Designing a nanobody against Algoriphagus N-acetylglutamate synthase

An exposed isoleucine is the landmark of this site on N-acetylglutamate synthase from Algoriphagus. It sits on a strand among lysines and glutamates, near a loop of small residues.

The target sequence, possibly one domain of the enzyme: MKTNYNQRKFKIVQTSGAGELDSDQIFVYMQKGEILTCTYSGVGVLQGNILGKVDPSTGSLIFTYHQLNDQGELSSGICQSTPEFLDSGKIRLHEKWEWLSGKKGIGESILEEI

The starting nanobody: QVQLVESGGGLVQPGGSLRLSCAASGFTFSNDMMTWVRQAPGKGPEWIATIFTDGSTKYDDSTKGRFTISRDNAKNTLYLQMTSLKPEDTALYYCAKPLPGKGLDIDTGKYYRGPGTQVTVSS

This is the structural model for those sequences.
Amino acid sequence: MKTNYNQRKFKIVQTSGAGELDSDQIFVYMQKGEILTCTYSGVGVLQGNILGKVDPSTGSLIFTYHQLNDQGELSSGICQSTPEFLDSGKIRLHEKWEWLSGKKGIGESILEEI
Amino acid sequence: QVQLVESGGGLVQPGGSLRLSCAASGFTFSNDMMTWVRQAPGKGPEWIATIFTDGSTKYDDSTKGRFTISRDNAKNTLYLQMTSLKPEDTALYYCAKPLPGKGLDIDTGKYYRGPGTQVTVSS
Repeated sequence: MKTNYNQRKFKIVQTSGAGELDSDQIFVYMQKGEILTCTYSGVGVLQGNILGKVDPSTGSLIFTYHQLNDQGELSSGICQSTPEFLDSGKIRLHEKWEWLSGKKGIGESILEEI
Repeated sequence: QVQLVESGGGLVQPGGSLRLSCAASGFTFSNDMMTWVRQAPGKGPEWIATIFTDGSTKYDDSTKGRFTISRDNAKNTLYLQMTSLKPEDTALYYCAKPLPGKGLDIDTGKYYRGPGTQVTVSS
């Protein structure tokens, strides 16, 4: 496995899409084998969940997400996340995401490990 | 001031081709994803294609294979090459960029865009 995401923490440092989360949200990734999961919440989002897979050769992620916002709306999307391995040993994630239901929009984000 | 100015539209017969251009200024063009959106009279806006900052692209299924989005970062210009045009492609075409930190929300129009360029496909 090129990368293990288990218990690693990330925050959004840049985004250019119609996302519902702000940059203060912390994402704690969990990984078991090639399965990636994350449960998150934030301002305007009561709860969200990630389920995805980790490419064992590259560390790239492909995941779906779904979330319930504070207006009672459900939405779901898909994200492709590509790791950049920093000299510090931390990971920067380059993400391209798209809403599949509940909202319409497309975007990209950069997350950095805390 | 962000400015986006579309051009290259016109009247074309079915099966024809057009190349749309979008001149961009007032921001660092290479740092933003860019999108083409179209709107026909009496209809809601329709996402067509996006080109991301790394140059990768994504297309709506209705235009995939017929339309090609591209950009020239040295010229601050976005392009849409359209081929095999159909009457249902008739619309006002806009280039668009997301608002800072907000994204591109197709239904609400929360994005920067230009005045648009008209494409009319008719025999």

Every structure and change in binding here is computed, not measured. Numbering runs sequentially along each chain, with no antibody scheme.

At the start, binder Met33, Thr50, Phe52 and Lys58 surround that isoleucine, target Ile106. Nearby, binder Asp54, Lys58 and Asp107 form salt bridges with target Lys96, Glu98 and Lys104, respectively. Each mutant is built on and compared with the best design so far, the incumbent.

1. The L104S mutant underperforms the incumbent in predicted binding. Binder Leu104, in CDR3, only grazes target Lys104, Gly105 and Ile106, and the serine version has no reliable pose. Such light contacts do not explain the loss.

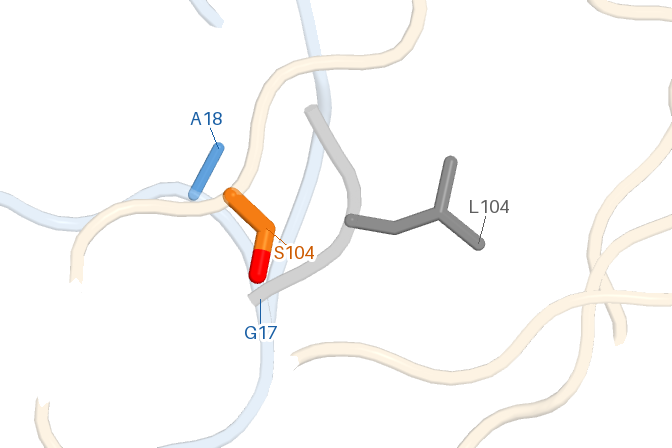
L104S near target Gly17 and Ala18, with the old side chain gray, the new one orange and target residues blue. Throughout, dashed lines are the polar contacts of just the one model drawn; only those that persist from model to model count as bonds in the text.

2. Predicted binding under M33D/G101S/L104V is severely impaired. Met33 in CDR1 normally lies across target Ile106, Gly107 and Glu108, while binder Gly101 and Leu104 hardly reach the target. The mutant cannot be placed confidently. An aspartate beside a hydrophobic residue and a glutamate is a plausible culprit, though no swap is isolated.

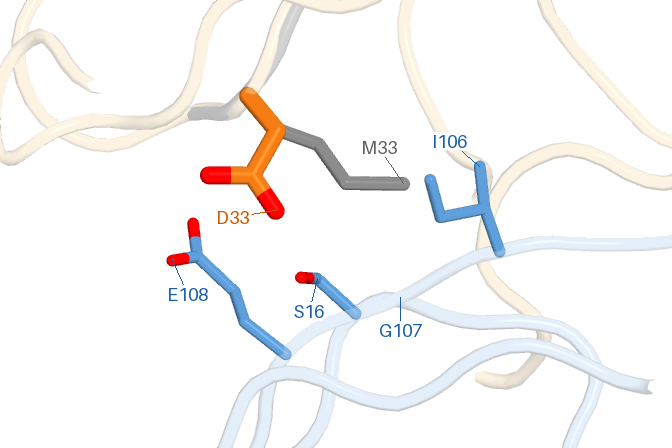
M33D overlaid on the earlier pose, with target Ser16, Ile106, Gly107 and Glu108.

3. Following K102W/D107Q, the modelled complex is less stable. In CDR3, Lys102 has no consistent partner, whereas Asp107 pairs with target Lys104. Glutamine removes that pairing's negative charge, but with the new pose uncertain, the bulky tryptophan could equally be responsible.

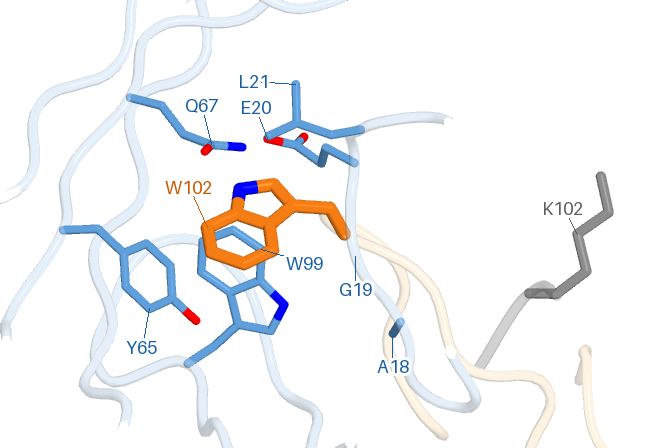
K102W overlaid on the earlier pose, with target Ala18 through Leu21, Tyr65, Gln67 and Trp99.

4. With T50L/L104S, the binder is predicted to grip the target worse. Thr50 in CDR2 rests against target Ile106, and no dependable pose shows whether leucine fits there. Since L104S loses on its own, this says little about T50L.

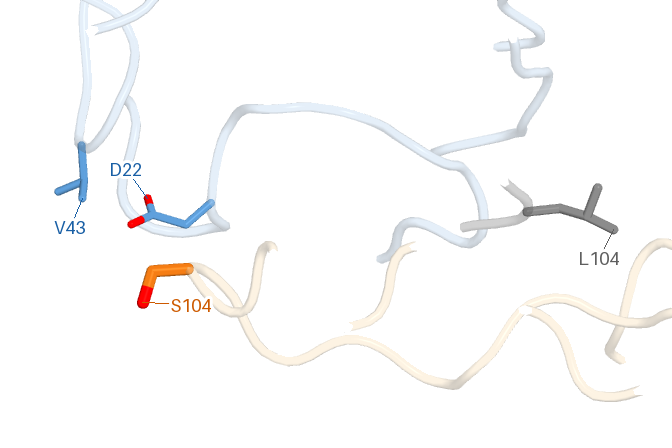
L104S overlaid on the earlier pose, with target Asp22 and Val43.

5. M33Y/T50Y/K58F is a major setback for predicted binding. All the replaced residues touch target Ile106, and binder Lys58 also pairs with target Glu98. The mutant's placement is unresolved. The rings may overcrowd the isoleucine, and phenylalanine cannot keep the salt bridge.

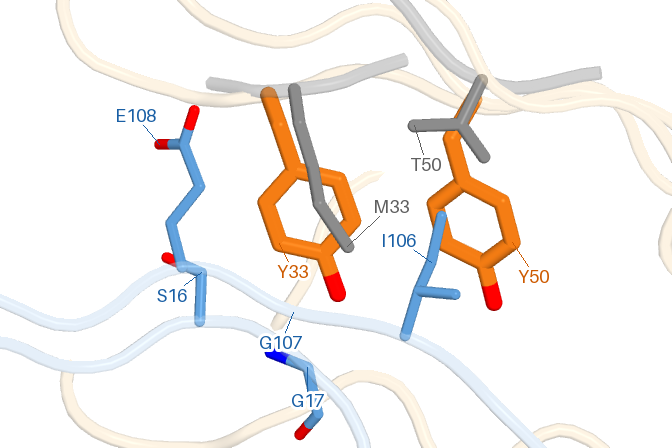
M33Y and T50Y with target Ser16, Gly17 and Ile106 through Glu108.

6. The D54S/D107T mutant falls far short of the incumbent in computed binding. Binder Asp54 in CDR2 and Asp107 in CDR3 pair with target Lys96 and Lys104. Neutral hydroxyl groups cannot replace those charges, and no clear pose emerges, but the cost of each swap is unknown.

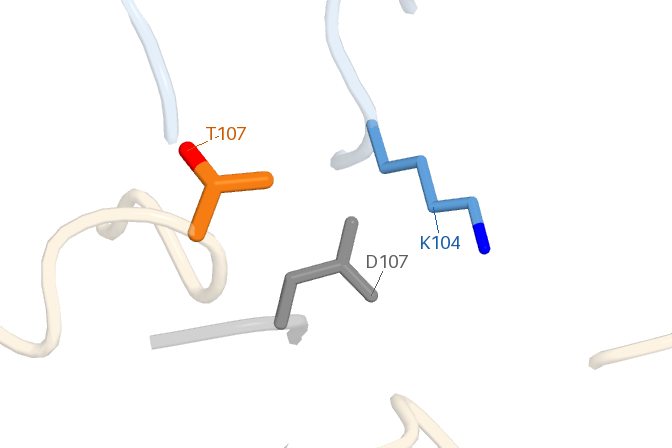
D107T with target Lys104.

7. Predicted binding under L104I is improved, making this the incumbent. Where leucine only brushed the target, binder Ile104 makes a backbone-to-backbone hydrogen bond with target Ile106. Binder Gly101 and Lys102 gain similar bonds with target Ser16. Isoleucine's beta branch favors an extended backbone, so it may help by shaping CDR3.

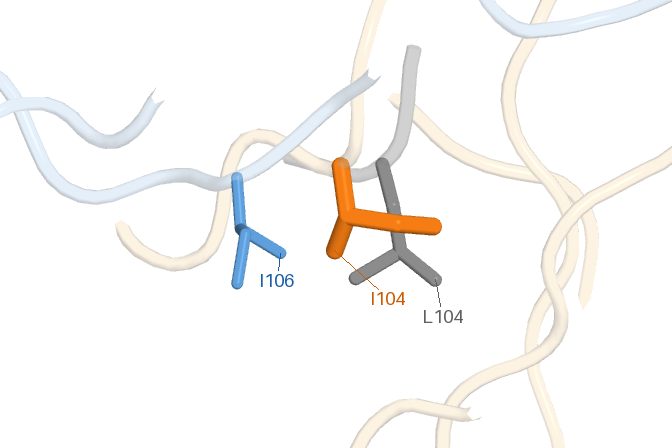
L104I with target Ile106.

8. Following G101T/G103V/D107Y, the modelled complex is much less stable. In the incumbent's CDR3, Gly101 bonds to target Ser16, Gly103 skims target Ser16, Trp97, Ile106 and Gly107, and Asp107 now bonds to the backbone of target Lys104. The new contacts are uncertain, but branched side chains may not fit where the glycines run close to the target.

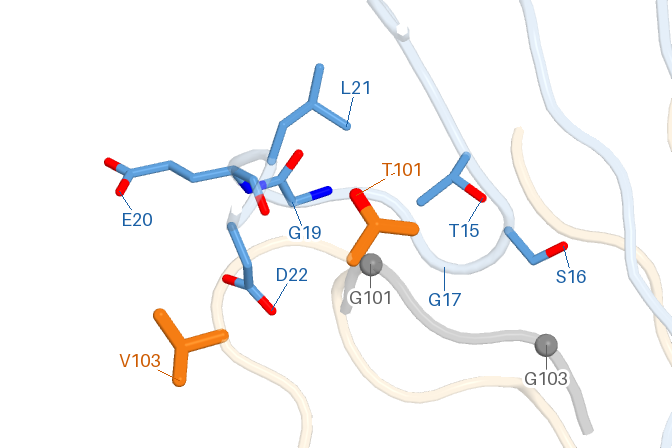
G101T and G103V overlaid on the earlier pose, with target Thr15 through Gly17 and Gly19 through Asp22.

9. With D54K/S56Y/P100Q, the predicted grip is far worse. Binder Asp54 and Ser56 both hold target Lys96, while Pro100 in CDR3 lightly meets the loop around target Gly17. No trustworthy pose results. Facing a lysine with another lysine probably hurts, though the other swaps may contribute.

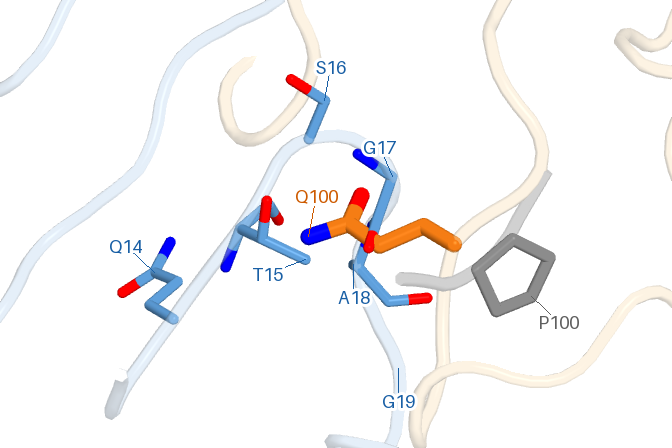
P100Q overlaid on the earlier pose, with target Gln14 through Gly19.

10. D105W is a setback for predicted binding. Asp105 in CDR3 makes only glancing contact with target Lys104 and Gly105. Tryptophan settles against target Lys103, but binder Gly101 and Lys102 lose their backbone bonds to target Ser16. The added packing apparently does not repay that loss.

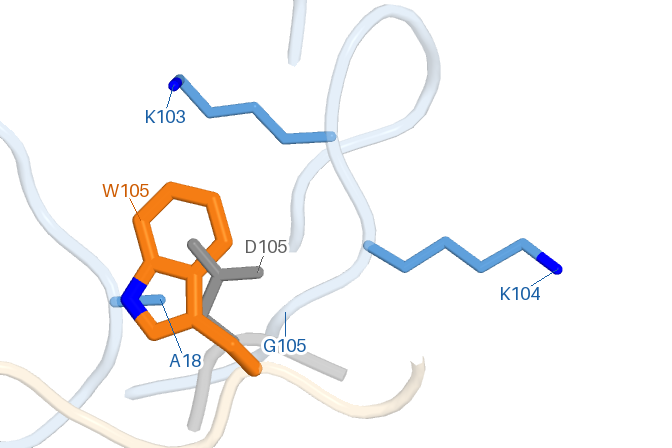
D105W with target Ala18, Lys103, Lys104 and Gly105.

11. The D54Q mutant trails the incumbent in predicted binding. Binder Asp54 gives up its salt bridge to target Lys96, and the glutamine hydrogen-bonds to target His94 instead. This isolated swap suggests that the negative charge matters, consistent with the mutants carrying serine or lysine here.

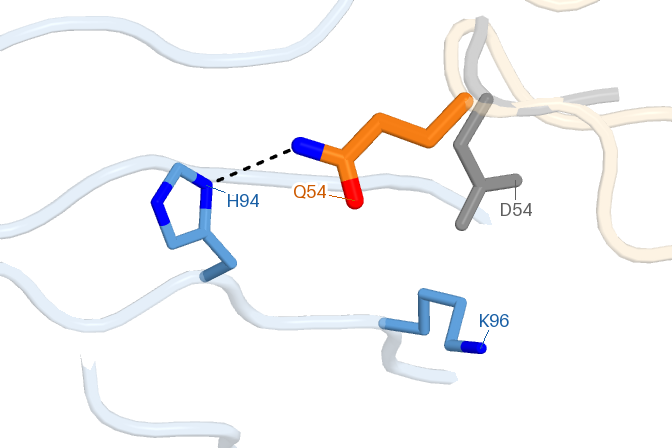
D54Q with target His94 and Lys96.

12. Computed binding under K102S/D107T is improved, and both swaps carry forward. Binder Ser102 keeps the backbone bond to target Ser16, and Thr107 still bonds to the backbone of target Lys104, without aspartate's packing. Framework Trp47 gains contact with target Ile106, while binder Asp32 stops packing against target Gly17. Neither swap can claim the gain alone, but binder position 107 evidently needs no charge in this background.

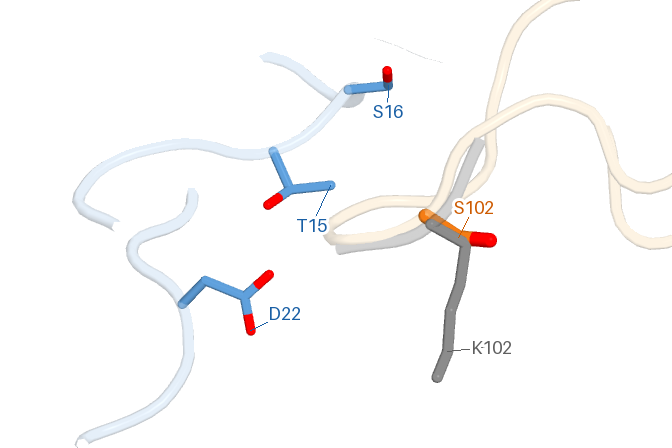
K102S with target Thr15, Ser16 and Asp22.

13. Following D32F/F52V/T53G, the predicted complex is far less stable. Binder Asp32 bonds to the backbone of target Gly17, Phe52 spans target Lys96, Ile106 and Glu108, and Thr53 hydrogen-bonds to that glutamate. The mutant has no settled pose, and trimming these well-connected CDR2 side chains is a likely cause.

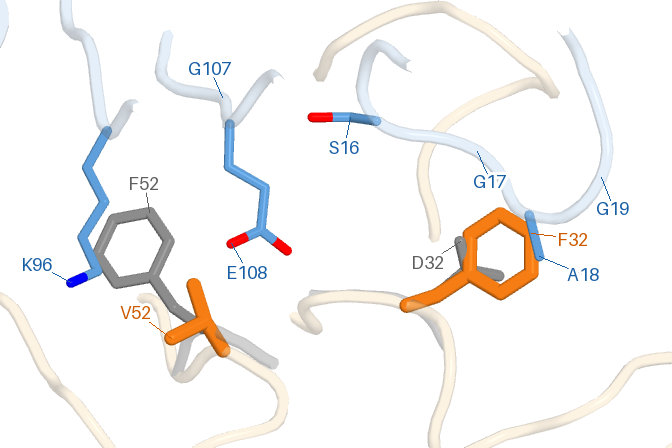
F52V and D32F overlaid on the earlier pose, with target Ser16 through Gly19, Lys96, Gly107 and Glu108.

14. With D32S/K58Y/T107D, the modelled grip is much weaker. Binder Asp32 and Thr107 bond to the target backbone at Gly17 and Lys104, and the mutant's contacts cannot be assigned. Earlier incumbents tolerate Asp107, so suspicion leans toward losing the bridge from binder Lys58 to target Glu98, without proof.

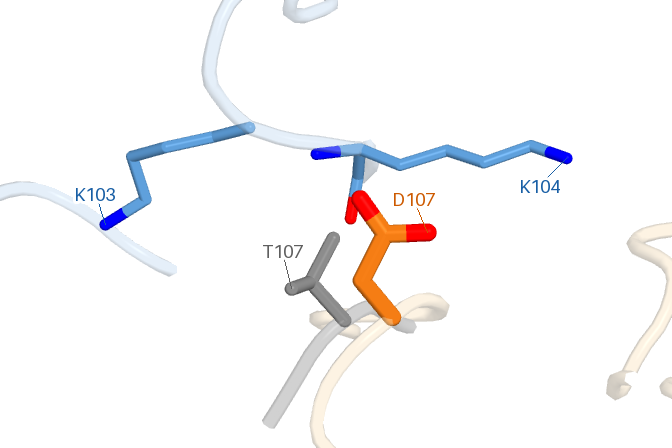
T107D with target Lys103 and Lys104.

15. D32M/G101R is a step back for predicted binding. Binder Met32 packs against target Gly17 in place of a hydrogen bond. Binder Arg101 touches target Thr15, forms salt bridges with Glu20 and Asp22, and bonds to the Leu21 backbone, but lacks glycine's bond to target Ser16. A busier interface need not be a better one.

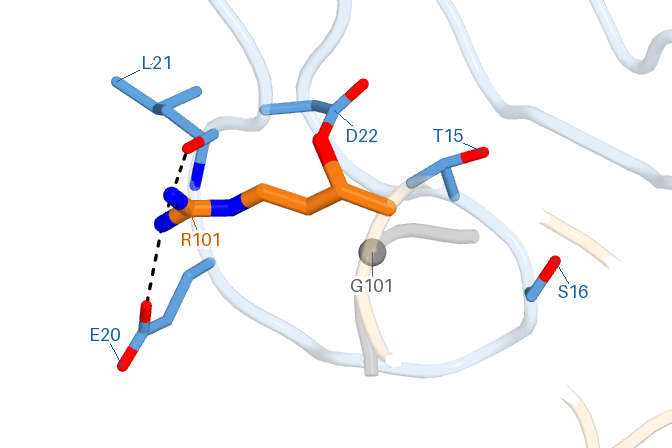
G101R with target Thr15, Ser16, Glu20, Leu21 and Asp22.

16. The G101Y mutant underperforms the incumbent in modelled binding. The tyrosine leans on target Leu21, and the backbone bond to target Ser16 again disappears. Together with the serine, threonine and arginine mutants, this suggests that glycine best suits the shape of CDR3 here.

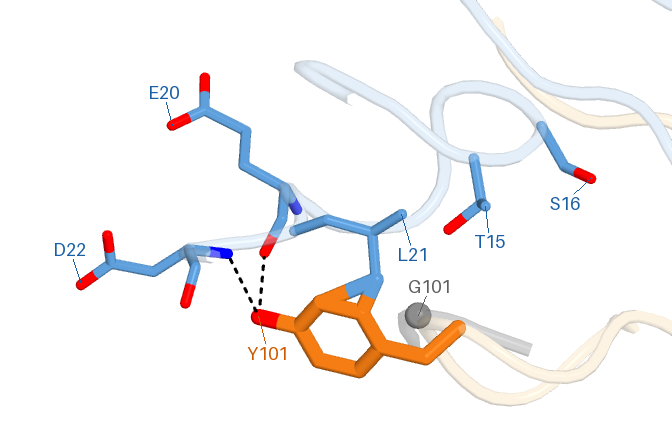
G101Y with target Thr15, Ser16, Glu20, Leu21 and Asp22.

17. Predicted binding under S102L/I104V/I106R is badly impaired. Binder Ser102, Ile104 and Ile106 pair backbone to backbone with target Ser16, Ile106 and Lys104, respectively. With no credible new pose, one guess is that arginine repels target Lys104, which the binder's Ile106 packs against.

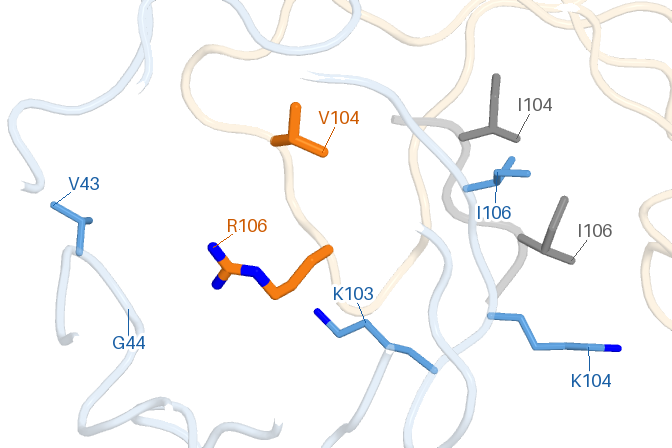
I106R and I104V overlaid on the earlier pose, with target Val43, Gly44, Lys103, Lys104 and Ile106.

18. N31G/D32Y/L99P is an improvement for predicted binding and becomes the incumbent. In CDR1, Gly31 trades asparagine's packing against target Ala18 for a backbone-to-backbone bond, while Tyr32 trades aspartate's hydrogen bond to target Gly17 for packing. In CDR3, Pro99 loses leucine's faint contacts, and the Ser102 backbone gains a hydrogen bond to target Ser16. CDR1 may now fit the target loop better, though the swaps cannot be credited separately.

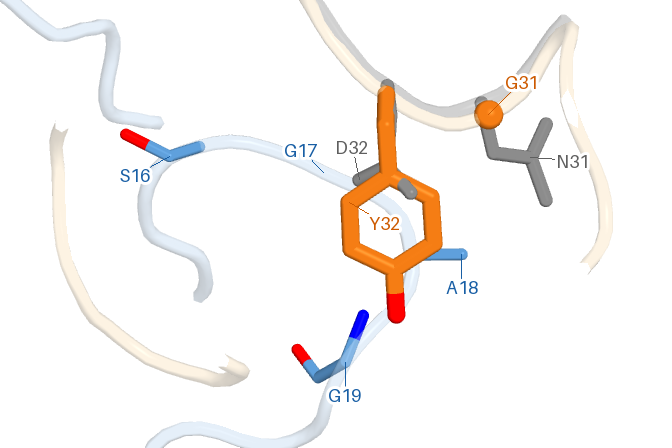
D32Y and N31G with target Ser16 through Gly19.

The best design overall carries N31G/D32Y/L99P/K102S/L104I/D107T. It is predicted to bind far better than the starting nanobody, with a confidently modelled interface.

Its sequence: QVQLVESGGGLVQPGGSLRLSCAASGFTFSGYMMTWVRQAPGKGPEWIATIFTDGSTKYDDSTKGRFTISRDNAKNTLYLQMTSLKPEDTALYYCAKPPPGSGIDITTGKYYRGPGTQVTVSS

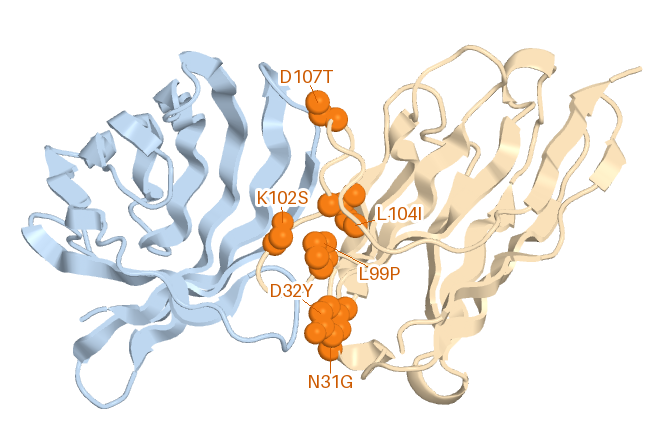
The whole final complex, with the target pale blue, the binder pale orange and side chains that differ from the start as orange spheres.

So what does this target want? The predictions favor a collar of binder Met33, Trp47, Thr50, Phe52 and Lys58 around target Ile106. Beside it they favor matched polar partners: an acid at binder 54 and a small hydroxyl at 56 for target Lys96, lysine at 58 for target Glu98, and threonine at 53 for target Glu108. Of these, only Asp54 is tested alone.

Much of the rest is backbone recognition. In CDR3, the predictions favor glycine at 101 and isoleucine at 104, accompanied by Ser102, Gly103, Ile106 and Thr107. In CDR1, they favor Gly31 and Tyr32 against the target's small-residue loop, at least together with Pro99. They argue against charging or crowding the collar, removing the CDR2 salt bridges, and adding large side chains at binder 101 or 105 that gain contacts at the expense of backbone hydrogen bonds.